Shaping a minibinder against PTS sugar transporter subunit IIB

We begin with a helical minibinder of 94 residues, which rests several helices and an acidic loop against its target, PTS sugar transporter subunit IIB. Every structure and outcome here is a computed prediction, with no experiment behind it.

The target: MKVLFVCSGGMSSAIVVSALKKEGEKQGVTIEVLAVGTQEFDAEVRNGWDVAMVAPQVKHRFDGFKASADEAGVPCEAIPAQAYSPLGGPKLLKLVTELAK

The starting design: SELKKIEDEAFGEEDAANMWITFSDKIGKKYGGSEEFKKFFKDFMDKFTEKFIKENPEEFKKFLEDEDDDEEVEEFLKKFLKEFIKKFIKKLEQ

Here is the predicted structure of the unmutated complex.
């Protein structure tokens, strides 16, 4: 499963991405993740992604990201605040798995 | 101190997501130019998270099962972050 994140960068998103990958390993789900900045998202979402996730730091631009994802045929949602943490891996995995269906 | 300022800013956030973002991003800006530091931070967090879950098994089960906007889920997450932040800052000050 290929998951694209759009974020502002930094350790907050890096750790959340790591938590998702680690939970995938525990459940036997291979998760390929790329995190990109706001300027790269429109081009990258067109490159064959199963799900796009919008980090809280850039949620104010959600409508633009959603429009780009819709054009690419990629399900796109904002990451719930309570999934955006080191503990949130299982919640985030459940969300991306449901969205990829 | 700069660490105390970062701690105070993180603890001043209204929700857990912003507490996490504020702390981790500001720590990352201060120390994260080093891959060695990034690995240290991740390893410390992984060990802390594992221990925290083992010490709070019922609360973690509820955290996974409850809806994202549940007050109990938010309180549990804030407890985790406050304990992590205090312990990590104390480790950095050694």
């Amino acid at each position: 499963m290929k998951v694209l994140f759009v974020c502002s960068g930094g350790m907050s998103s890096a750790i959340v991405v790591s938590a998702l990958k680690k939970e995938g390993e525990k459940q036997g789900v291979t998760i390929e993740v790329l995190a990109v900045g706001t300027q790269e998202f429109d081009a990258e979402v067109r490159n064959g992604w199963d799900v796009a996730m919008v980090a809280p730091q850039v949620k104010h631009r959600f409508d633009g990201f959603k429009a780009s994802a819709d054009e690419a045929g990629v399900p796109c949602e904002a990451i719930p605040a309570q999934a955006y943490s080191p503990l949130g891996g299982p919640k985030l995995l459940k969300l991306v798995t449901e969205l990829a269906k | 101190s700069e660490l105390k300022k970062i701690e105070d800013e993180a603890f001043g956030e209204e929700d857990a997501a912003n507490m996490w973002i504020t702390f981790s991003d500001k720590i990352g800006k201060k120390y994260g130019g080093s891959e060695e530091f990034k690995k240290f931070f991740k390893d410390f967090m992984d060990k802390f998270t594992e221990k925290f879950i083992k010490e709070n098994p019922e609360e973690f089960k509820k955290f996974l099962e409850d809806e994202d906007d549940d007050e109990e889920v938010e309180e549990f997450l804030k407890k985790f972050l406050k304990e992590f932040i205090k312990k990590f800052i104390k480790k950095l000050e050694q």

The binder's second helix sits beside target Met11 and Ser12, and its Asp25 hydrogen bonds to both. Binder Trp20 spans the surface from target Ser12 to Pro86, while the third helix covers target Met11 and Ile15. A cluster of hydrophobic binder side chains surrounds target Leu87, and the acidic loop meets target Gln82 and Lys91. Each round makes changes to the best design so far, which we call the template.

1. We start with I21L+D68I, and predicted affinity decreases. At binder position 21, leucine touches target Gln57 and Tyr84 just as isoleucine does. The visible difference is in the loop, where binder Asp68 makes a salt bridge to target Lys91 and a backbone hydrogen bond to target Gln82. Isoleucine keeps neither, which may explain the decrease. The starting design remains the template.

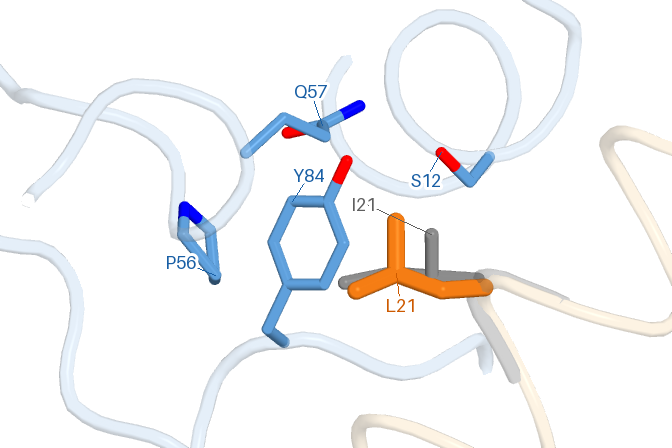
Binder change I21L, with the old side chain in gray, the new one in orange, and target Ser12, Pro56, Gln57 and Tyr84 in blue. These views use one predicted model apiece and draw its polar contacts as dashes; the text goes by what most predictions agree on, which may be fewer bonds.

2. With E7M+K30L+F60Y, predicted affinity stays about level. Binder positions 7 and 30, in the first two helices, make no lasting contact with the target before or after. In the fourth helix, Phe60 rests on target Leu87, whereas the more polar tyrosine only grazes Leu87 and Pro90. Binder Lys38 picks up target Met11, perhaps compensating. We keep the template.

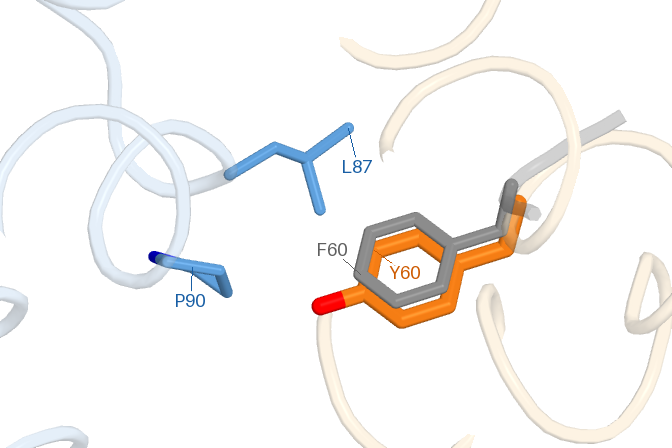
Binder change F60Y beside target Leu87 and Pro90.

3. Next comes A17E+V73G, and predicted affinity increases. In the second helix, Ala17 touches only target Ala81, but the longer glutamate also reaches Pro56. No salt bridge appears, so reach may matter more than charge. Glycine in the fifth helix gives up most of valine's contact with target Gln82, while binder Phe63 gains contact there and binder Asp25 adds a hydrogen bond to target Gln57. We cannot divide the credit, and both changes enter the template.

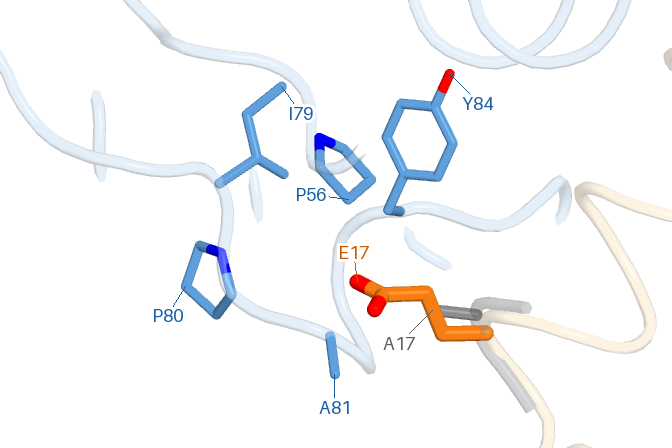
Binder change A17E with target Pro56, Ile79, Pro80, Ala81 and Tyr84.

4. For F41I+E67N+D68T, predicted affinity decreases. The ring of Phe41, in the third helix, spans target Met11 and Ile15, and the smaller isoleucine holds only Ile15. In the loop, Asn67 gains a hydrogen bond to target Lys94, but Thr68 loses aspartate's contact with target Pro80, its backbone bond to Gln82 and its salt bridge to Lys91. These losses plausibly outweigh the gains, and we drop all three changes.

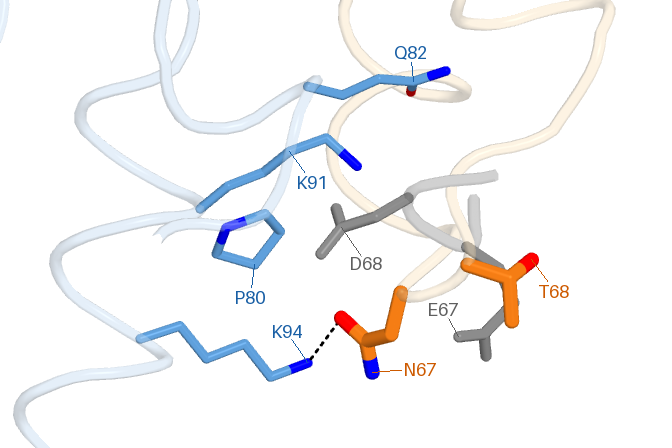
Binder changes E67N+D68T with target Pro80, Gln82, Lys91 and Lys94.

5. S24A+T49S+F63W increases predicted affinity. In the fourth helix, Trp63 keeps phenylalanine's contacts with target Gln82, Leu87 and Lys91 and adds a hydrogen bond to Gln82, as its ring NH allows. Binder Ala24 gives up serine's hydrogen bond to target Ser12 and its contact with Met11, while Ser49 stays on the fringe. The binder's loop trades salt bridges, losing Asp68 to target Lys91 and gaining Glu67 to target Lys94. Tryptophan is an appealing explanation, but it is not tested alone. All three changes go forward.

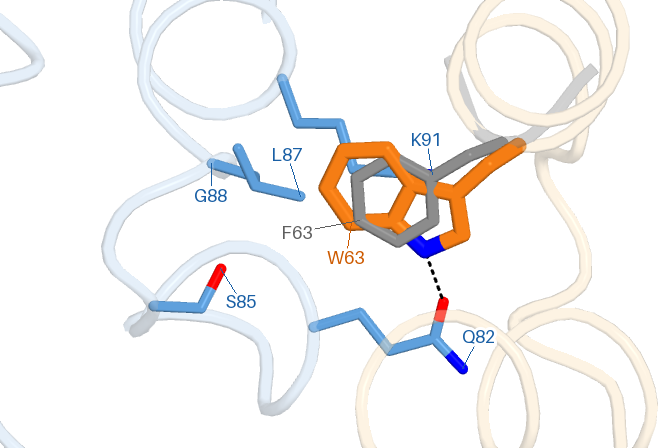
Binder change F63W among target Gln82, Ser85, Leu87, Gly88 and Lys91.

6. Now E17P+L64D+E74I, where predicted affinity decreases sharply. Binder Pro17 loses target Pro56 and, lacking a backbone NH, may distort the second helix. Consistent with that, binder Ile21 also loses Pro56, and Asp25 loses its bond to target Gln57. Binder Asp64 still touches target Pro90, now bringing a negative charge to a nonpolar ring, and position 74 remains peripheral. The template stands.

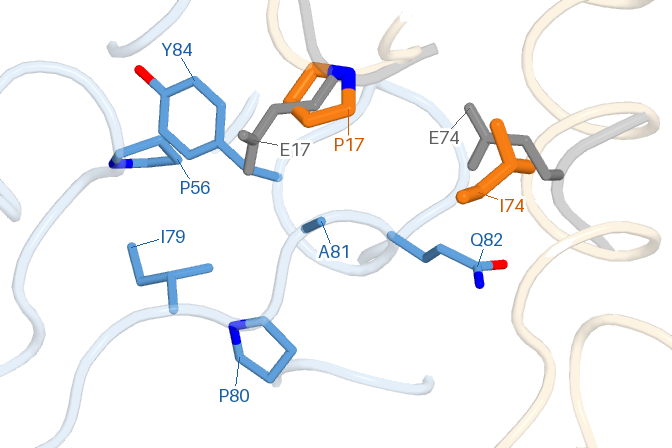
Binder changes E17P+E74I near target Pro56, Ala81, Gln82 and Tyr84.

7. With K42R+S49F, both in the third helix, predicted affinity decreases. Arginine meets target Ile15 and Ser18 as lysine does. Binder Phe49 settles against target Leu87, which serine only brushes, but binder Ile53 loses its own contact there. Crowding is possible, though with other contacts gained, the picture does not really explain the decrease. Neither change is kept.

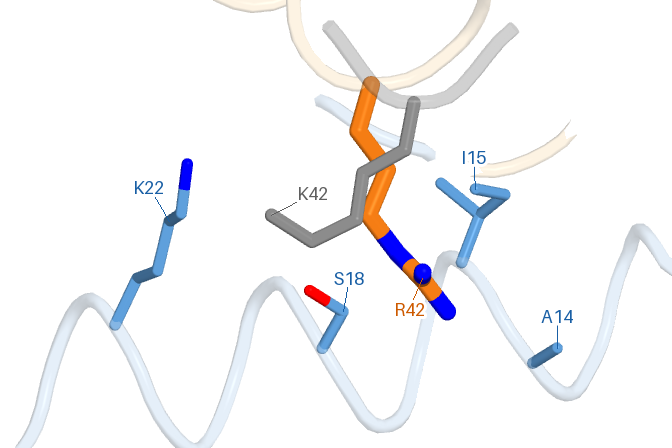
Binder change K42R alongside target Ala14, Ile15, Ser18 and Lys22.

8. The pair E17D+F80M decreases predicted affinity. Binder Asp17 has glutamate's charge but is one carbon shorter, and it keeps target Ala81 while losing Pro56. In the fifth helix, Met80 still touches target Pro86 and Leu87, although a flexible chain may cover them less well than a ring. Either change could be responsible, and we leave both behind.

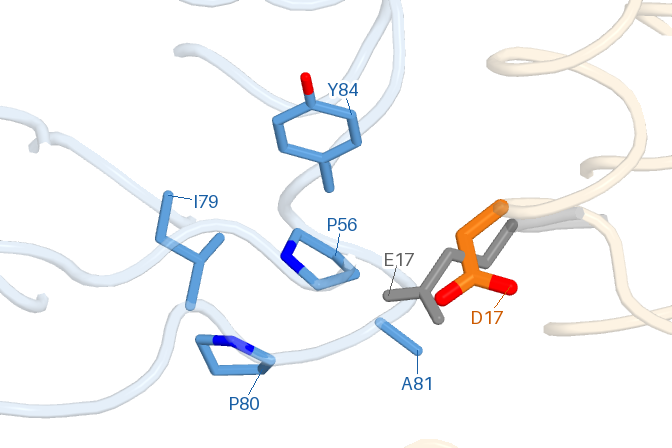
Binder change E17D with target Pro56, Ile79, Pro80, Ala81 and Tyr84.

9. I21D+D25L+L64F brings a large decrease in predicted affinity. Binder Asp25 hydrogen bonds to the backbone of target Met11 and Ser12 and to the side chains of Ser12 and Gln57. Leucine's side chain cannot make those bonds, and it loses contact. Binder Asp21 finds bonds to Ser12 and Gln57, but sacrifices isoleucine's packing against target Pro56 and Tyr84. Binder Phe64 adds contact with target Lys91. The disrupted second helix contacts are the likeliest cause, and the template is unchanged.

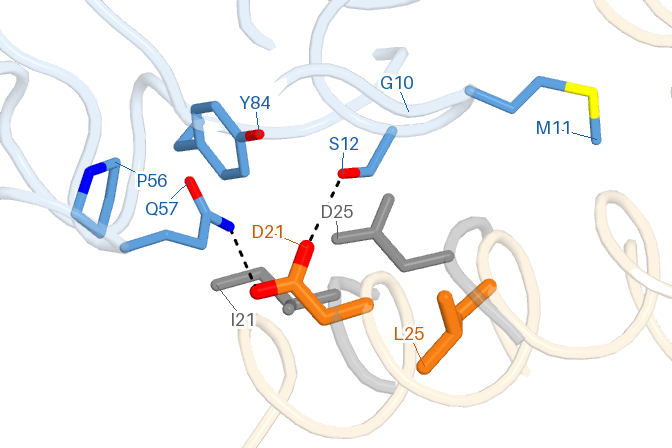
Binder changes I21D+D25L with target Gly10, Met11, Ser12, Pro56, Gln57 and Tyr84.

10. With G33M+L64K, predicted affinity increases. Gly33, in a binder loop, has no lasting target contact, whereas methionine reaches target Gly10 and Met11. Binder Ala24 and Lys38 also close in on Met11, suggesting better burial of that hydrophobic side chain. Binder Lys64 keeps leucine's contact with target Pro90, presumably through its hydrocarbon stem. The changes are not tested separately, and both join the template.

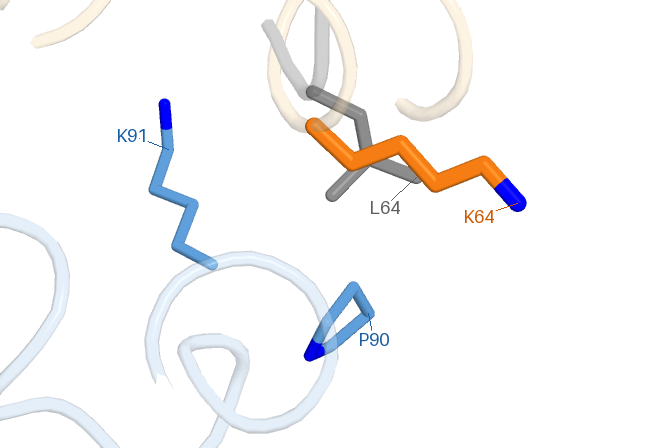
Binder change L64K next to target Pro90 and Lys91.

11. K64Y+E74D leaves predicted affinity essentially unchanged. Binder Tyr64 touches target Lys91 as well as Pro90, but binder Phe60 and Trp63 lose target Leu87 and Gly88, respectively. Either acid at binder position 74 only skims target Gln82. Position 64 apparently does not need a positive charge, and we stay with the template.

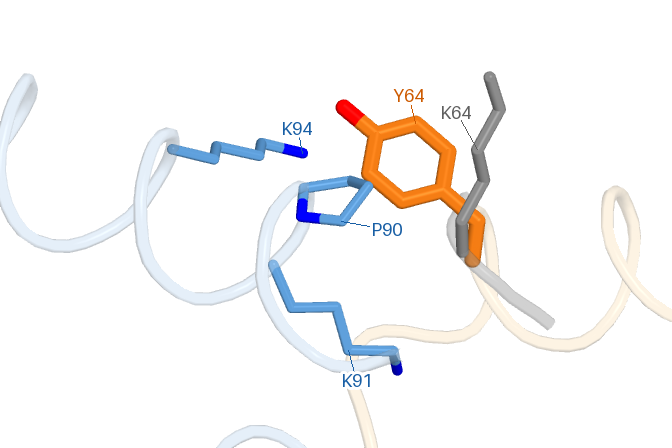
Binder change K64Y with target Pro90, Lys91 and Lys94.

12. Under A24K+K64E, predicted affinity decreases steeply. The binder can no longer be placed reliably on the target, so there are no new contacts to interpret. In the template, Ala24 lies against target Met11 and Ser12, where a long, charged lysine probably cannot fit. The charge reversal beside target Pro90 may also contribute. We discard both changes.

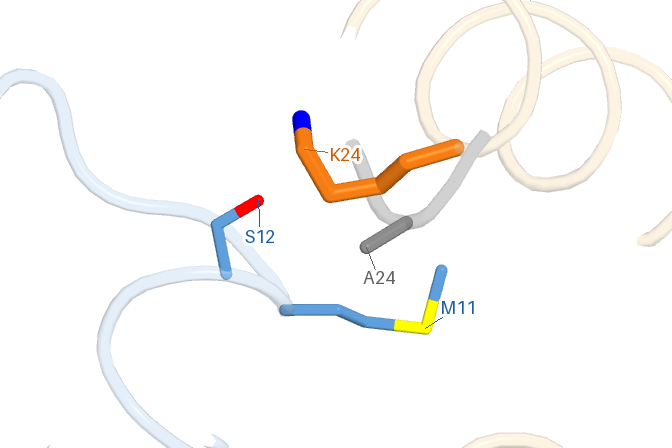
Binder change A24K with target Met11 and Ser12.

13. D46E+D69E lengthens two acidic side chains, and predicted affinity holds about steady. In the third helix, Glu46 preserves the salt bridge to target Lys22. In the loop, Asp69 touches only target Gln82, while glutamate also reaches Pro80 and Ala81 and bonds to the backbone of Ala81 and Gln82. These extra contacts bring no evident benefit, perhaps because ordering a longer chain has a cost. The template stays.

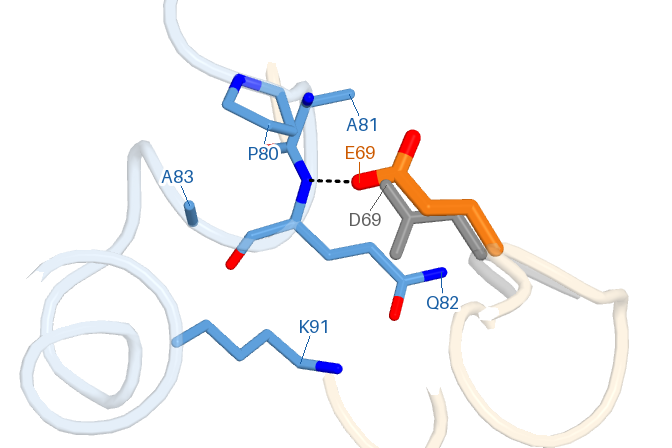
Binder change D69E near target Pro80, Ala81, Gln82, Ala83 and Lys91.

14. For E17S+E67D+G73D, predicted affinity decreases. Binder Ser17 keeps target Ala81 but falls short of Pro56, echoing the other small residues tried here. Binder Asp67 retains the salt bridge to target Lys94. Binder Asp73 hardly meets the target, yet nearby Phe76 and Leu77 both lose target Leu87, so the fifth helix may shift. None of these changes is carried on.

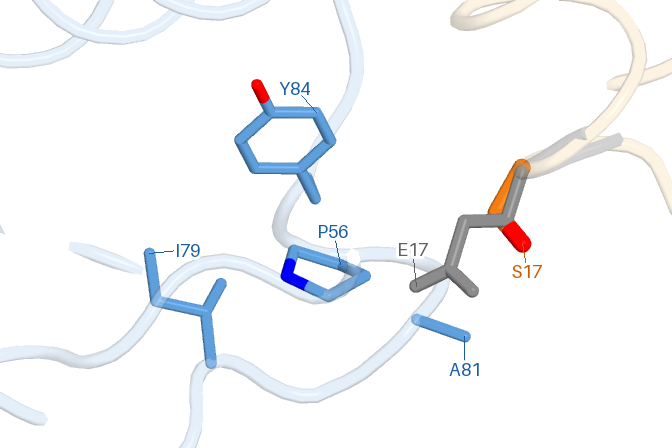
Binder change E17S with target Pro56, Ile79, Ala81 and Tyr84.

15. D46Q+F80G decreases predicted affinity by a wide margin. Neutral Gln46 still touches target Lys22 but cannot form the salt bridge. Glycine removes the binder ring that covers target Pro86 and Leu87, and may also loosen its helix. Binder Ile53, Phe60 and Trp63 all lose Leu87, although Phe52 gains it. This suggests a disrupted hydrophobic cluster on top of the lost charge pair, and we retain the template.

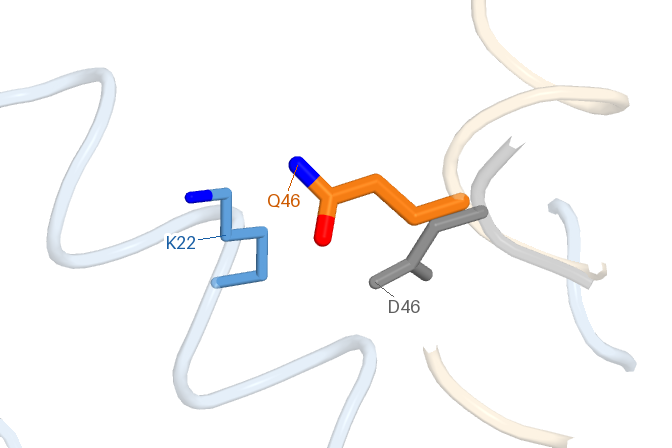
Binder change D46Q beside target Lys22.

16. With I53F+G73S+E74P, predicted affinity decreases. In the third helix, Phe53 touches target Leu87 as isoleucine does, but binder Phe60 loses that contact. Binder Ser73 and Pro74 give up faint contacts with target Gln82. The bulkier ring may crowd its neighbors, or proline may disturb the fifth helix, and we cannot tell which. These changes are set aside.

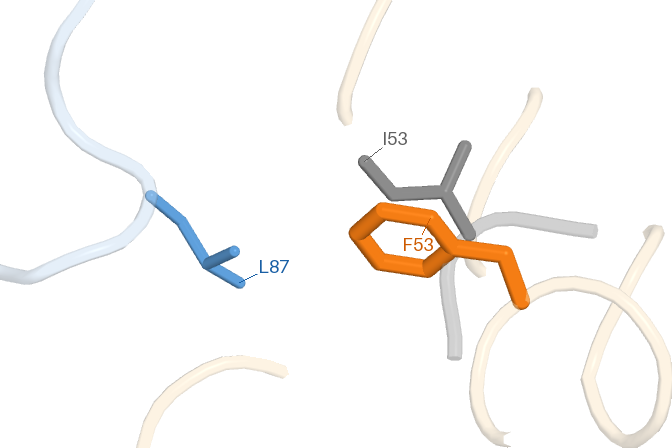
Binder change I53F beside target Leu87.

The best design overall is the template from round 10, carrying A17E+S24A+G33M+T49S+F63W+L64K+V73G. Its predicted affinity is far higher than that of the starting design, and its interface is modelled with confidence.

The final design: SELKKIEDEAFGEEDAENMWITFADKIGKKYGMSEEFKKFFKDFMDKFSEKFIKENPEEFKKWKEDEDDDEEGEEFLKKFLKEFIKKFIKKLEQ

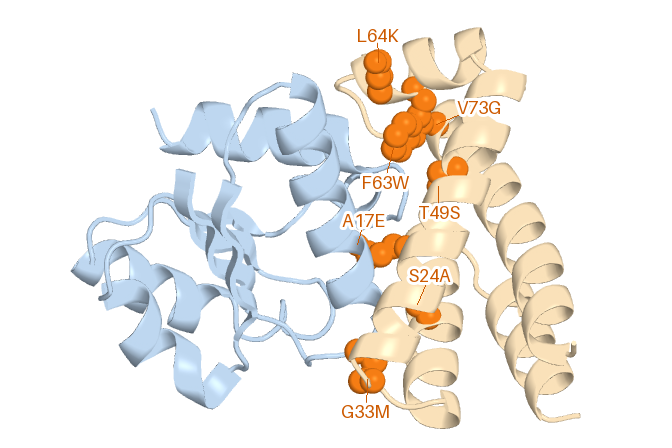
The whole final complex, with the target in pale blue, the binder in pale orange and the side chains that differ from the start as orange spheres.

So what does this target want? Since the changes come in groups, each preference is an inference. Around target Met11, Ser12 and Ile15, the predictions favor a hydrogen bond acceptor at binder position 25, a small residue at 24, and hydrophobic cover from binder Trp20, Ile21, Met33, Phe37, Phe41 and Met45. At binder position 17 they favor glutamate, the only residue tried there that reaches target Pro56.

Around target Pro86 and Leu87, they favor a fitted hydrophobic cluster of binder Ile53, Phe60, Trp63, Phe76, Leu77 and Phe80, with the tryptophan also bonding to target Gln82. At the rim, acids at binder positions 46 and 67 pair with target Lys22 and Lys94, and lysine or tyrosine at binder position 64 suits target Pro90.

The predictions steer us away from proline in the contacting helices, a long charged residue at binder position 24, swapping the polar and nonpolar roles of positions 21 and 25, and possibly acids at 64. They also disfavor both hollowing out the cluster around target Leu87 and crowding it with extra rings at binder positions 49 or 53.